# Recognition of an acylphosphatase surface by a helical minibinder

A site that mixes aromatic rings with charged side chains poses a double problem. The rings offer nonpolar surface to cover, but a partner that covers them also displaces water from the polar groups nearby. The target here, an acylphosphatase from Chlamydiota, presented such a site across a helix, a strand and neighboring loops. All structures and binding effects described below were computed, and none was measured.

Target sequence: MKEIIQLHAVFKGNVQGVFFRQHIKEYAEKLNVKGYVKNLKNGSVEMIAISDKQTLQTLLDQIIKKPGQGSISNIEKNYSKQNLKKFENFEILY

Starting binder sequence: SVMAKALALRAETRRKLNAGPTPELERLMRTIDDLIKAVRTNPPEKLPAILQDVEQLEAEVRAQ

Here is the predicted structure of the unmutated complex.
């Protein structure tokens, strides 16, 4: 039985105004990953993704490999097993 | 209004899709539908951020 965990990622770079959140949503939906992405006021993008670790690594690899029209300069990542939020889908939050 | 712009963009994208379907136009159509849902489900103070996304999508559709 695969353990469900949370990935909290903050993407830095040219990631707003280039469909980056929409690409992440599409990848997450294909992998049946729940959570959200959100633009932050500092120009970065926050992601919360809930799944098993292998699936979360696959999601992150797809985002890094094909960020669309944007570019990623740095990713701050934190995996957590405690206090997991529950989501019914993967959404862009405003 | 943001809803009026999103609906007009959907109509424009549907016309292009009917004239020549492509995977990119199909992806753009799904994104437009998500934005329409976002307009319907968010409070008024979030609409400027949604409008920014609609305007970015307009540029992508017209590049097709």

The 64-residue binder met the target with its second and third helices. Each candidate carried one edit to the template, meaning the best binder design up to that point, and was compared with it.

## Helix 3 and the aromatic loop residues

The first candidate, A49I, enlarged a helix 3 alanine that rested against target Tyr94. For this variant, the predicted strength of binding shrank. The binder could no longer be placed reliably on the target, so the new contacts were unknown. Possibly the position had too little room for a branched side chain.

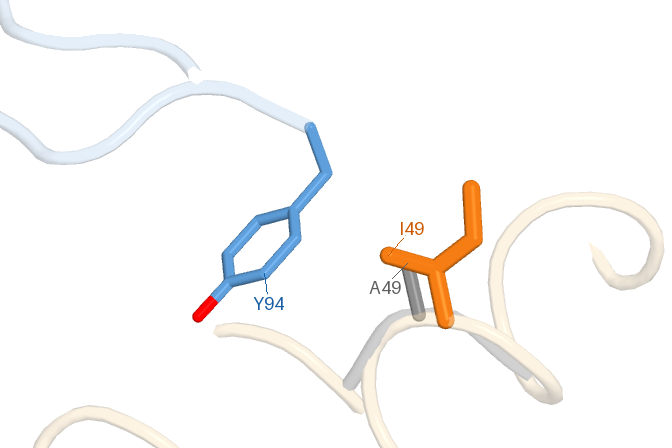
A49I beside target Tyr94, with the old side chain in gray, the new one in orange and the target in blue. The close-ups each come from a single predicted structure, whose polar contacts are dashed; the text counts only contacts that most of the models share.

L57V shortened a helix 3 leucine that lay against target Phe19. With this edit, modelled binding went up, and the candidate became the template. Val57 still touched Phe19, and binder Leu28 now reached the ring as well. The smaller side chain may have let the ring settle closer to helix 2.

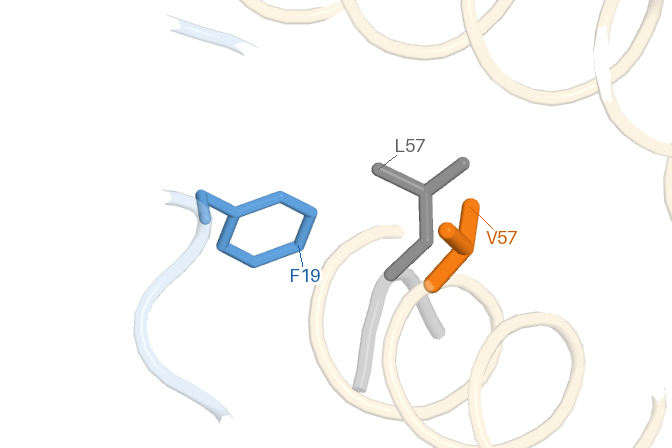
L57V beside target Phe19.

K46I replaced a helix 3 lysine that leaned on target Tyr94 and hydrogen-bonded to its backbone. The computed verdict on binding was unfavorable. Ile46 kept the packing, but its side chain could not form the hydrogen bond, which probably accounted for the loss.

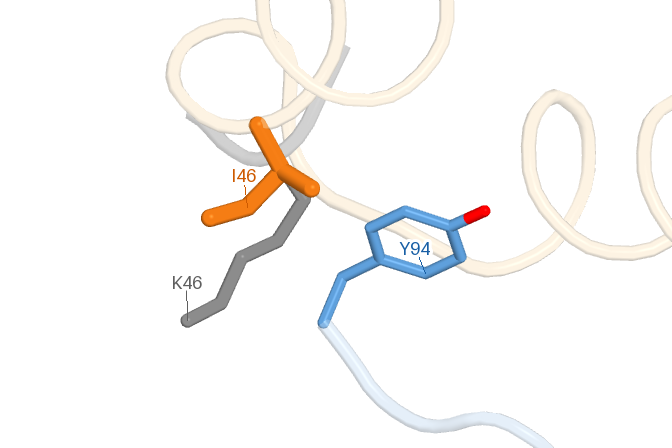
K46I beside target Tyr94.

## The charged face of the target helix

D34E added a methylene group to a helix 2 aspartate that formed a salt bridge with target Lys25. This candidate was predicted to bind more loosely than the template. Glu34 only grazed Lys25, and binder Arg27 lost its contact with target Glu26. The charge was unchanged, which suggested that the longer side chain fitted the space less well.

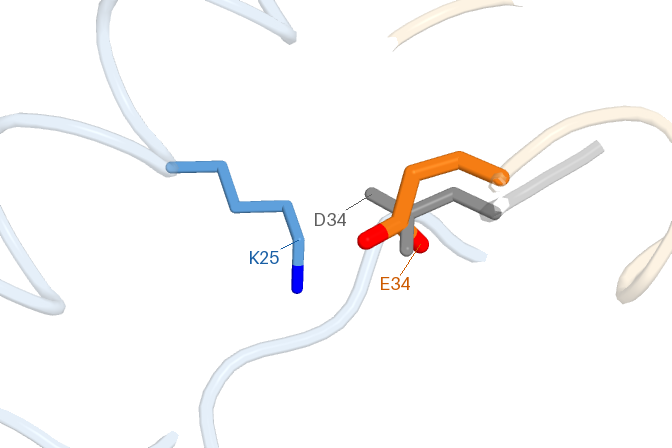
D34E beside target Lys25.

D53K reversed the charge of a helix 3 aspartate that made a salt bridge with target Arg21 and both touched and hydrogen-bonded to target Tyr94. Relative to the template, the edit made the predicted interaction far weaker. No dependable bound arrangement emerged. A lysine would be expected to repel Arg21 and to give up the carboxylate's link between the target's helix and its terminal tyrosine.

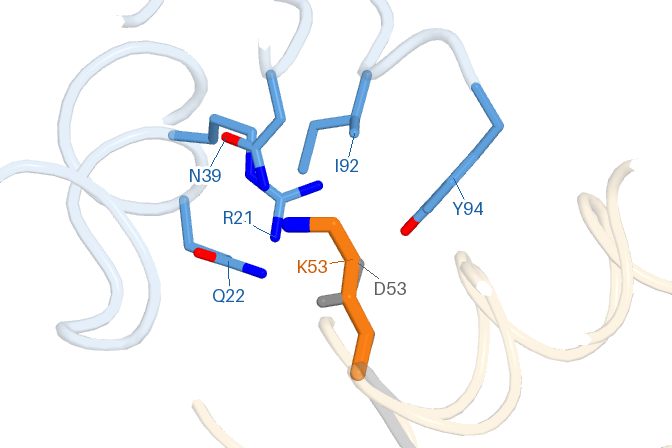
D53K laid onto the template's pose, with target Arg21, Gln22, Asn39, Ile92 and Tyr94.

R27F put an aromatic ring in place of a helix 2 arginine that rested on target Glu26. For this variant, the modelled strength of binding grew greatly, and R27F joined L57V in the template. Phe27 kept the contact with Glu26 and also lay against target Phe19, Gln22 and His23. The likely benefit was broader packing, since a flat ring can cover both other rings and the carbon portions of polar side chains.

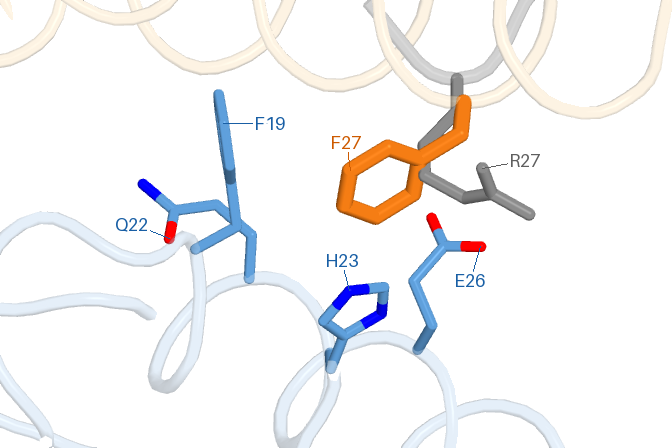
R27F among target Phe19, Gln22, His23 and Glu26.

## The strand and the glycine loop

K37I removed the charge from a helix 2 lysine that only brushed target Glu91. With this edit, predicted binding went down sharply. Ile37 made no persistent contact with the target. So faint an original contact hardly explained the size of the loss, although opposite charges can attract without close packing.

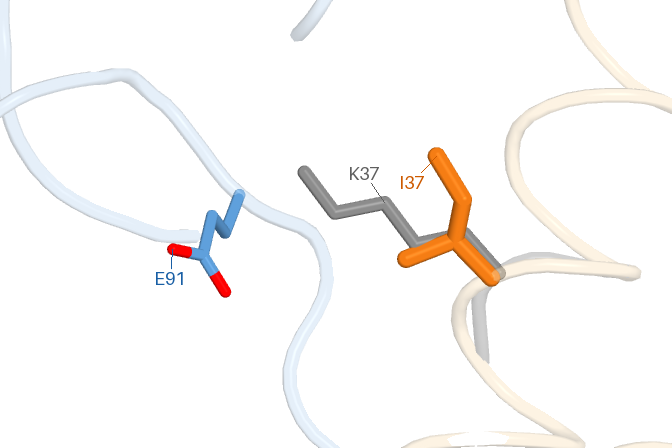
K37I beside target Glu91.

Q56W exchanged a helix 3 glutamine for tryptophan. The glutamine had touched target Gly17 and Phe19 and hydrogen-bonded to the Gly17 backbone. Here the modelled effect on binding was unfavorable. Trp56 retained only the packing against Gly17, so its larger surface apparently did not compensate for the lost hydrogen bond and ring contact.

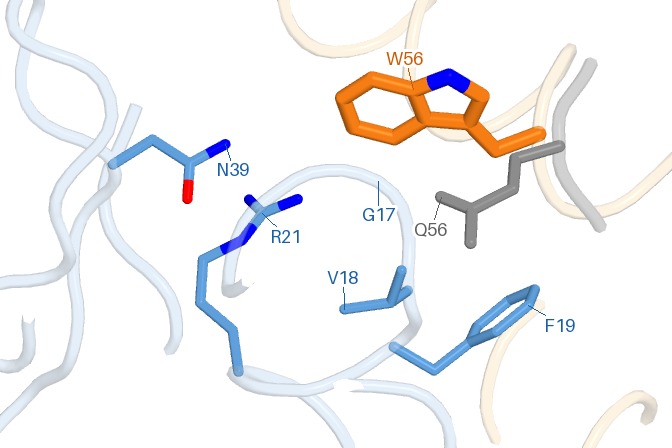
Q56W with target Gly17, Val18, Phe19, Arg21 and Asn39.

## The middle of helix 2

R30Y replaced an arginine that was salt-bridged to target Glu26. The candidate was predicted to bind much more loosely than the template. Tyr30 lay against Glu26 and hydrogen-bonded to its backbone and to target Glu29. Elsewhere, binder Asp34 settled against target Lys25 but came near the like charge of target Glu91, and binder Ala38 lost touch with target Tyr94. The new hydrogen bonds seemingly could not repay the missing salt bridge and the accompanying shifts.

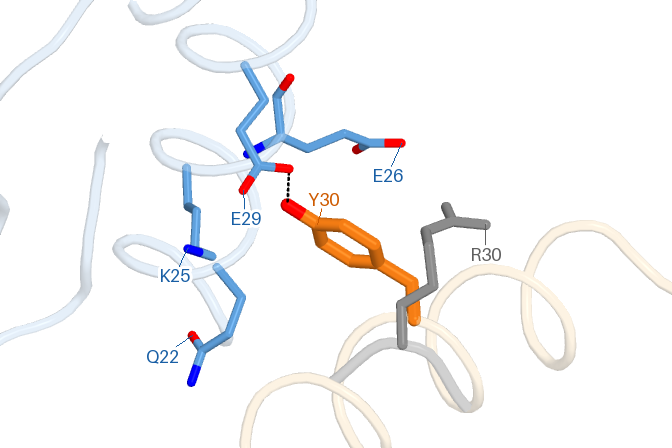
R30Y with target Gln22, Lys25, Glu26 and Glu29.

T31I made a larger, nonpolar residue of a threonine in marginal contact with target Gln22. Relative to the template, the computed interaction was neither clearly stronger nor clearly weaker, and Thr31 was kept. Ile31 nestled against target Phe19 and Gln22. Any gain from that packing may have been offset by the cost of covering a polar neighbor.

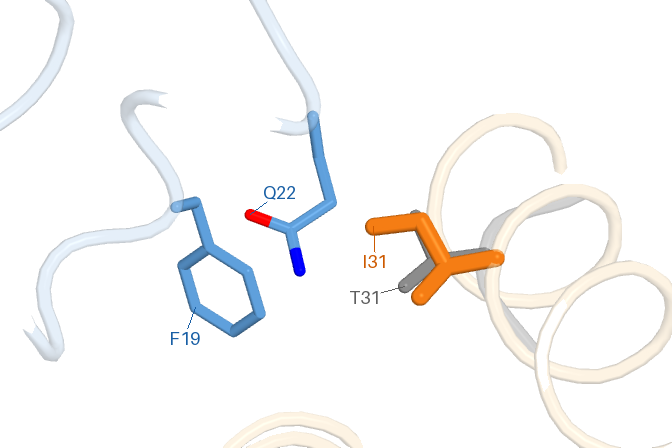
T31I beside target Phe19 and Gln22.

## Helix 3 opposite the two rings

E60F substituted phenylalanine for a glutamate near the end of helix 3 that lay against target Phe19. The predicted strength of binding shrank for this variant. Phe60 touched both Phe19 and target Gln69, so the contacts did not explain the decline.

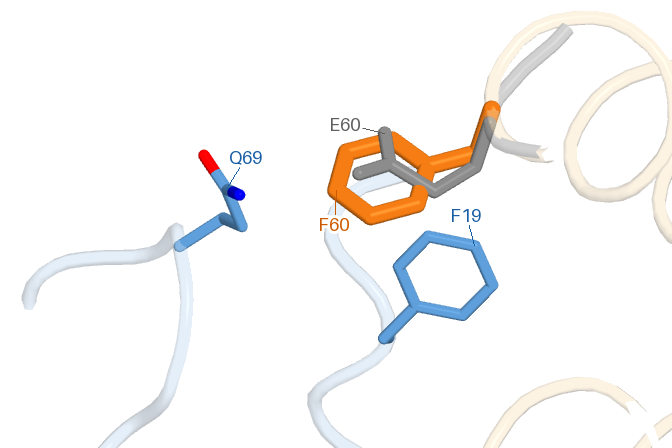
E60F beside target Phe19 and Gln69.

I50L changed only the branching of a helix 3 side chain that rested on target Tyr94. With this edit, modelled binding fell steeply. The complex had no well-defined geometry from which to read new contacts. Because leucine and isoleucine are similar in size and hydrophobicity, the result pointed to a strict requirement for shape.

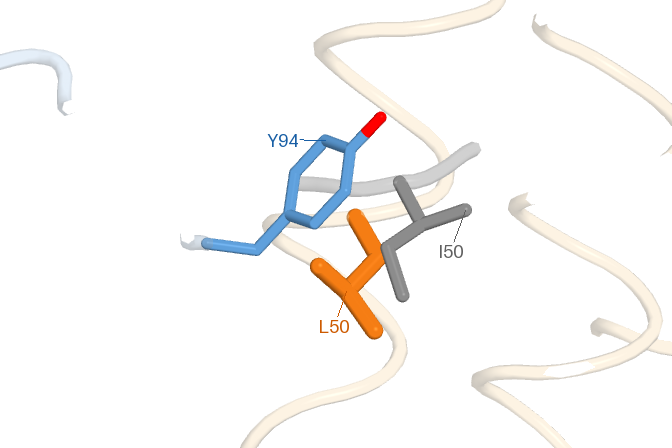
I50L beside target Tyr94.

E60M placed a flexible, nonpolar side chain where binder Glu60 met target Phe19. The predicted verdict was unfavorable. Met60 stayed against the ring, and binder Asp34 gained a hydrogen bond to target Gln22. Again the contacts offered no explanation, but both replacements at position 60 had removed a carboxylate, which may have been useful for its charge or its hydration.

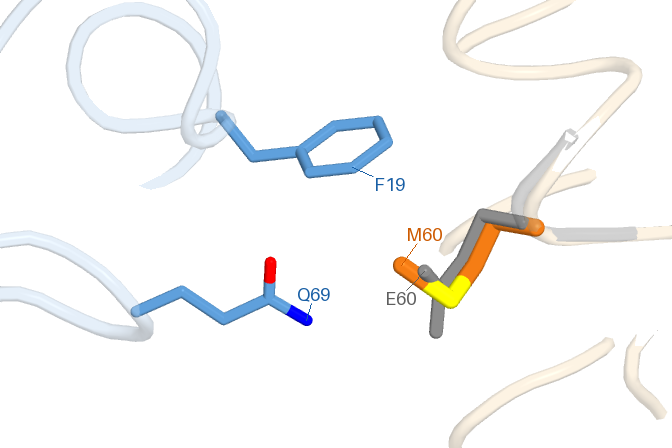
E60M beside target Phe19 and Gln69.

## The charges of helix 2 and the terminal tyrosine

R30M kept a long side chain but removed the charge that paired binder Arg30 with target Glu26. The model marked this candidate as probably looser than the template. Met30 made only a glancing contact with target Glu29. Together with R30Y, this implied that the position was valuable chiefly for its salt bridge.

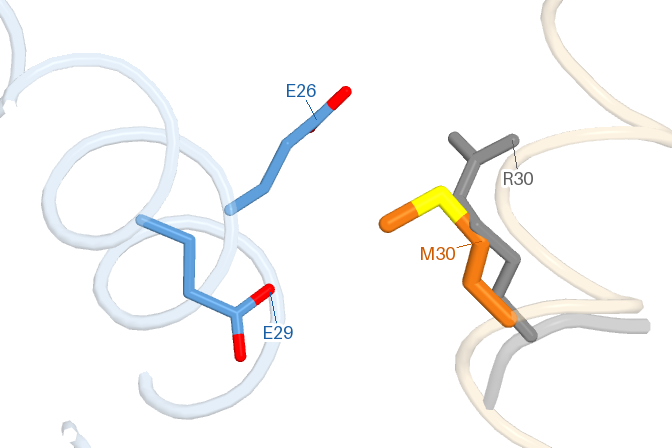
R30M beside target Glu26 and Glu29.

K37Y put tyrosine in place of the binder lysine that lightly touched target Glu91. Relative to the template, it made the predicted interaction weaker. Tyr37, like Ile37, found no lasting partner on the target. The decline with both neutral replacements supported a role for the positive charge.

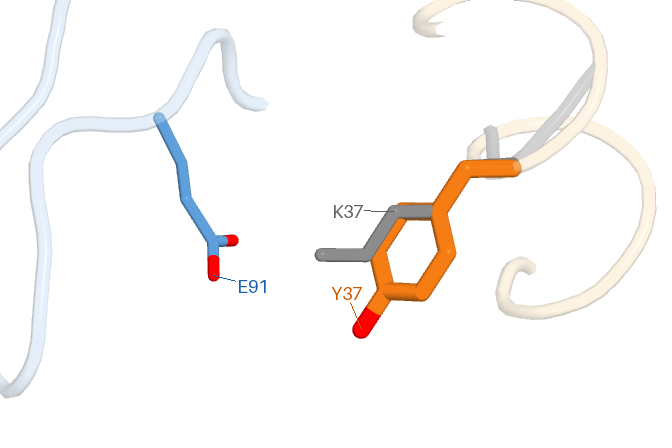
K37Y beside target Glu91.

I50K introduced a charge where binder Ile50 pressed against target Tyr94. For this variant, the computed strength of binding shrank severely. Its position on the target was uncertain. Lysine, like leucine, lacks isoleucine's branch next to the backbone, and it may also have paid a penalty for burying its charge.

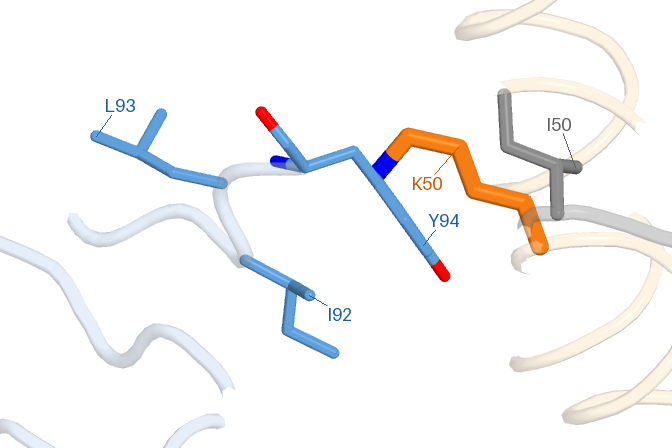
I50K laid onto the template's pose, with target Ile92, Leu93 and Tyr94.

D34V put a compact, nonpolar residue in place of the binder aspartate paired with target Lys25. With this edit, predicted binding went up, and the candidate became the template. Val34 lay against Lys25, and binder Ala49 regained contact with target Tyr94. Read alongside D34E, the result suggested that a close fit mattered more here than a negative charge. A lysine offers a hydrocarbon stem as well as a charged tip, and valine could plausibly use that stem without the cost of dehydrating a carboxylate.

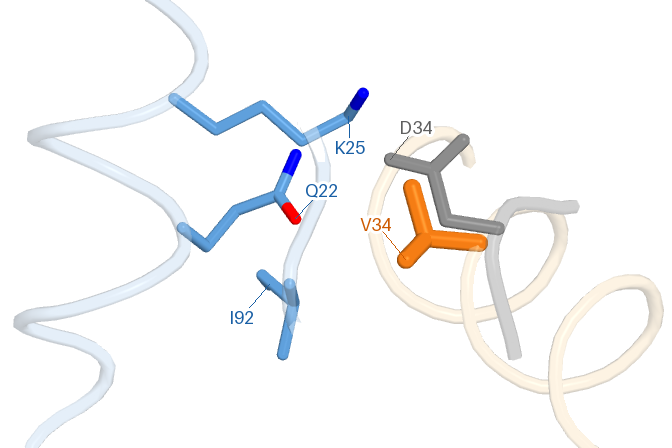
D34V with target Gln22, Lys25 and Ile92.

## The interface as a whole

The best design was L57V+R27F+D34V. It was predicted to bind far better than the starting design, and its interface was modelled with confidence.

Final binder sequence: SVMAKALALRAETRRKLNAGPTPELEFLMRTIDVLIKAVRTNPPEKLPAILQDVEQVEAEVRAQ

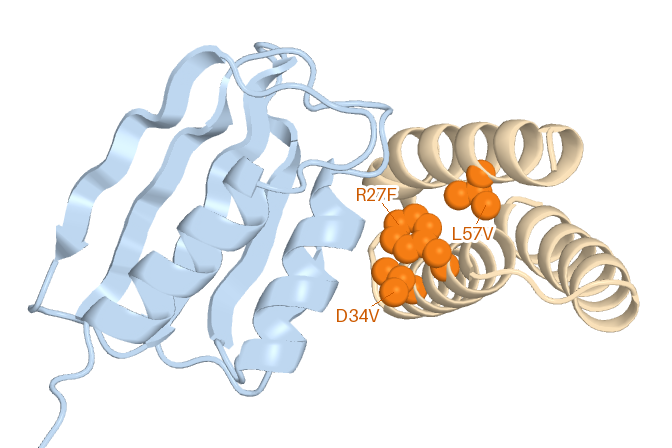
The whole final complex, with the target in pale blue, the binder in pale orange and the side chains that differ from the start as orange spheres.

Around target Phe19 and the adjoining helix, the predictions favored an aromatic ring at binder position 27, the source of the largest gain, and a short nonpolar residue at 34 against target Lys25. They also preferred valine to leucine at 57. That benefit may have been indirect, since binder Leu28 touched Phe19 in the final model while Val57 was no longer among the contacts.

Around target Tyr94, they favored a small residue at binder position 49, isoleucine at 50, and a lysine at 46 able to hydrogen-bond to the backbone. Binder Asp53 tied this region to target Arg21. The other polar positions worth keeping in the binder were Arg30 opposite target Glu26, Gln56 at the backbone of target Gly17, Glu60 beside target Phe19, and Lys37, which formed a salt bridge with target Glu91 in the final model.

The predictions argued against reshaping the binder residues next to Tyr94, reversing the charge at 53, lengthening the acid at 34, or trading the polar side chains at 30, 37, 46, 56 and 60 for aliphatic or aromatic ones. Extra contacts alone were a poor guide, as positions 31 and 60 showed. The favored binder fitted nonpolar side chains closely to the target helix while keeping the surrounding charge pairs and backbone hydrogen bonds.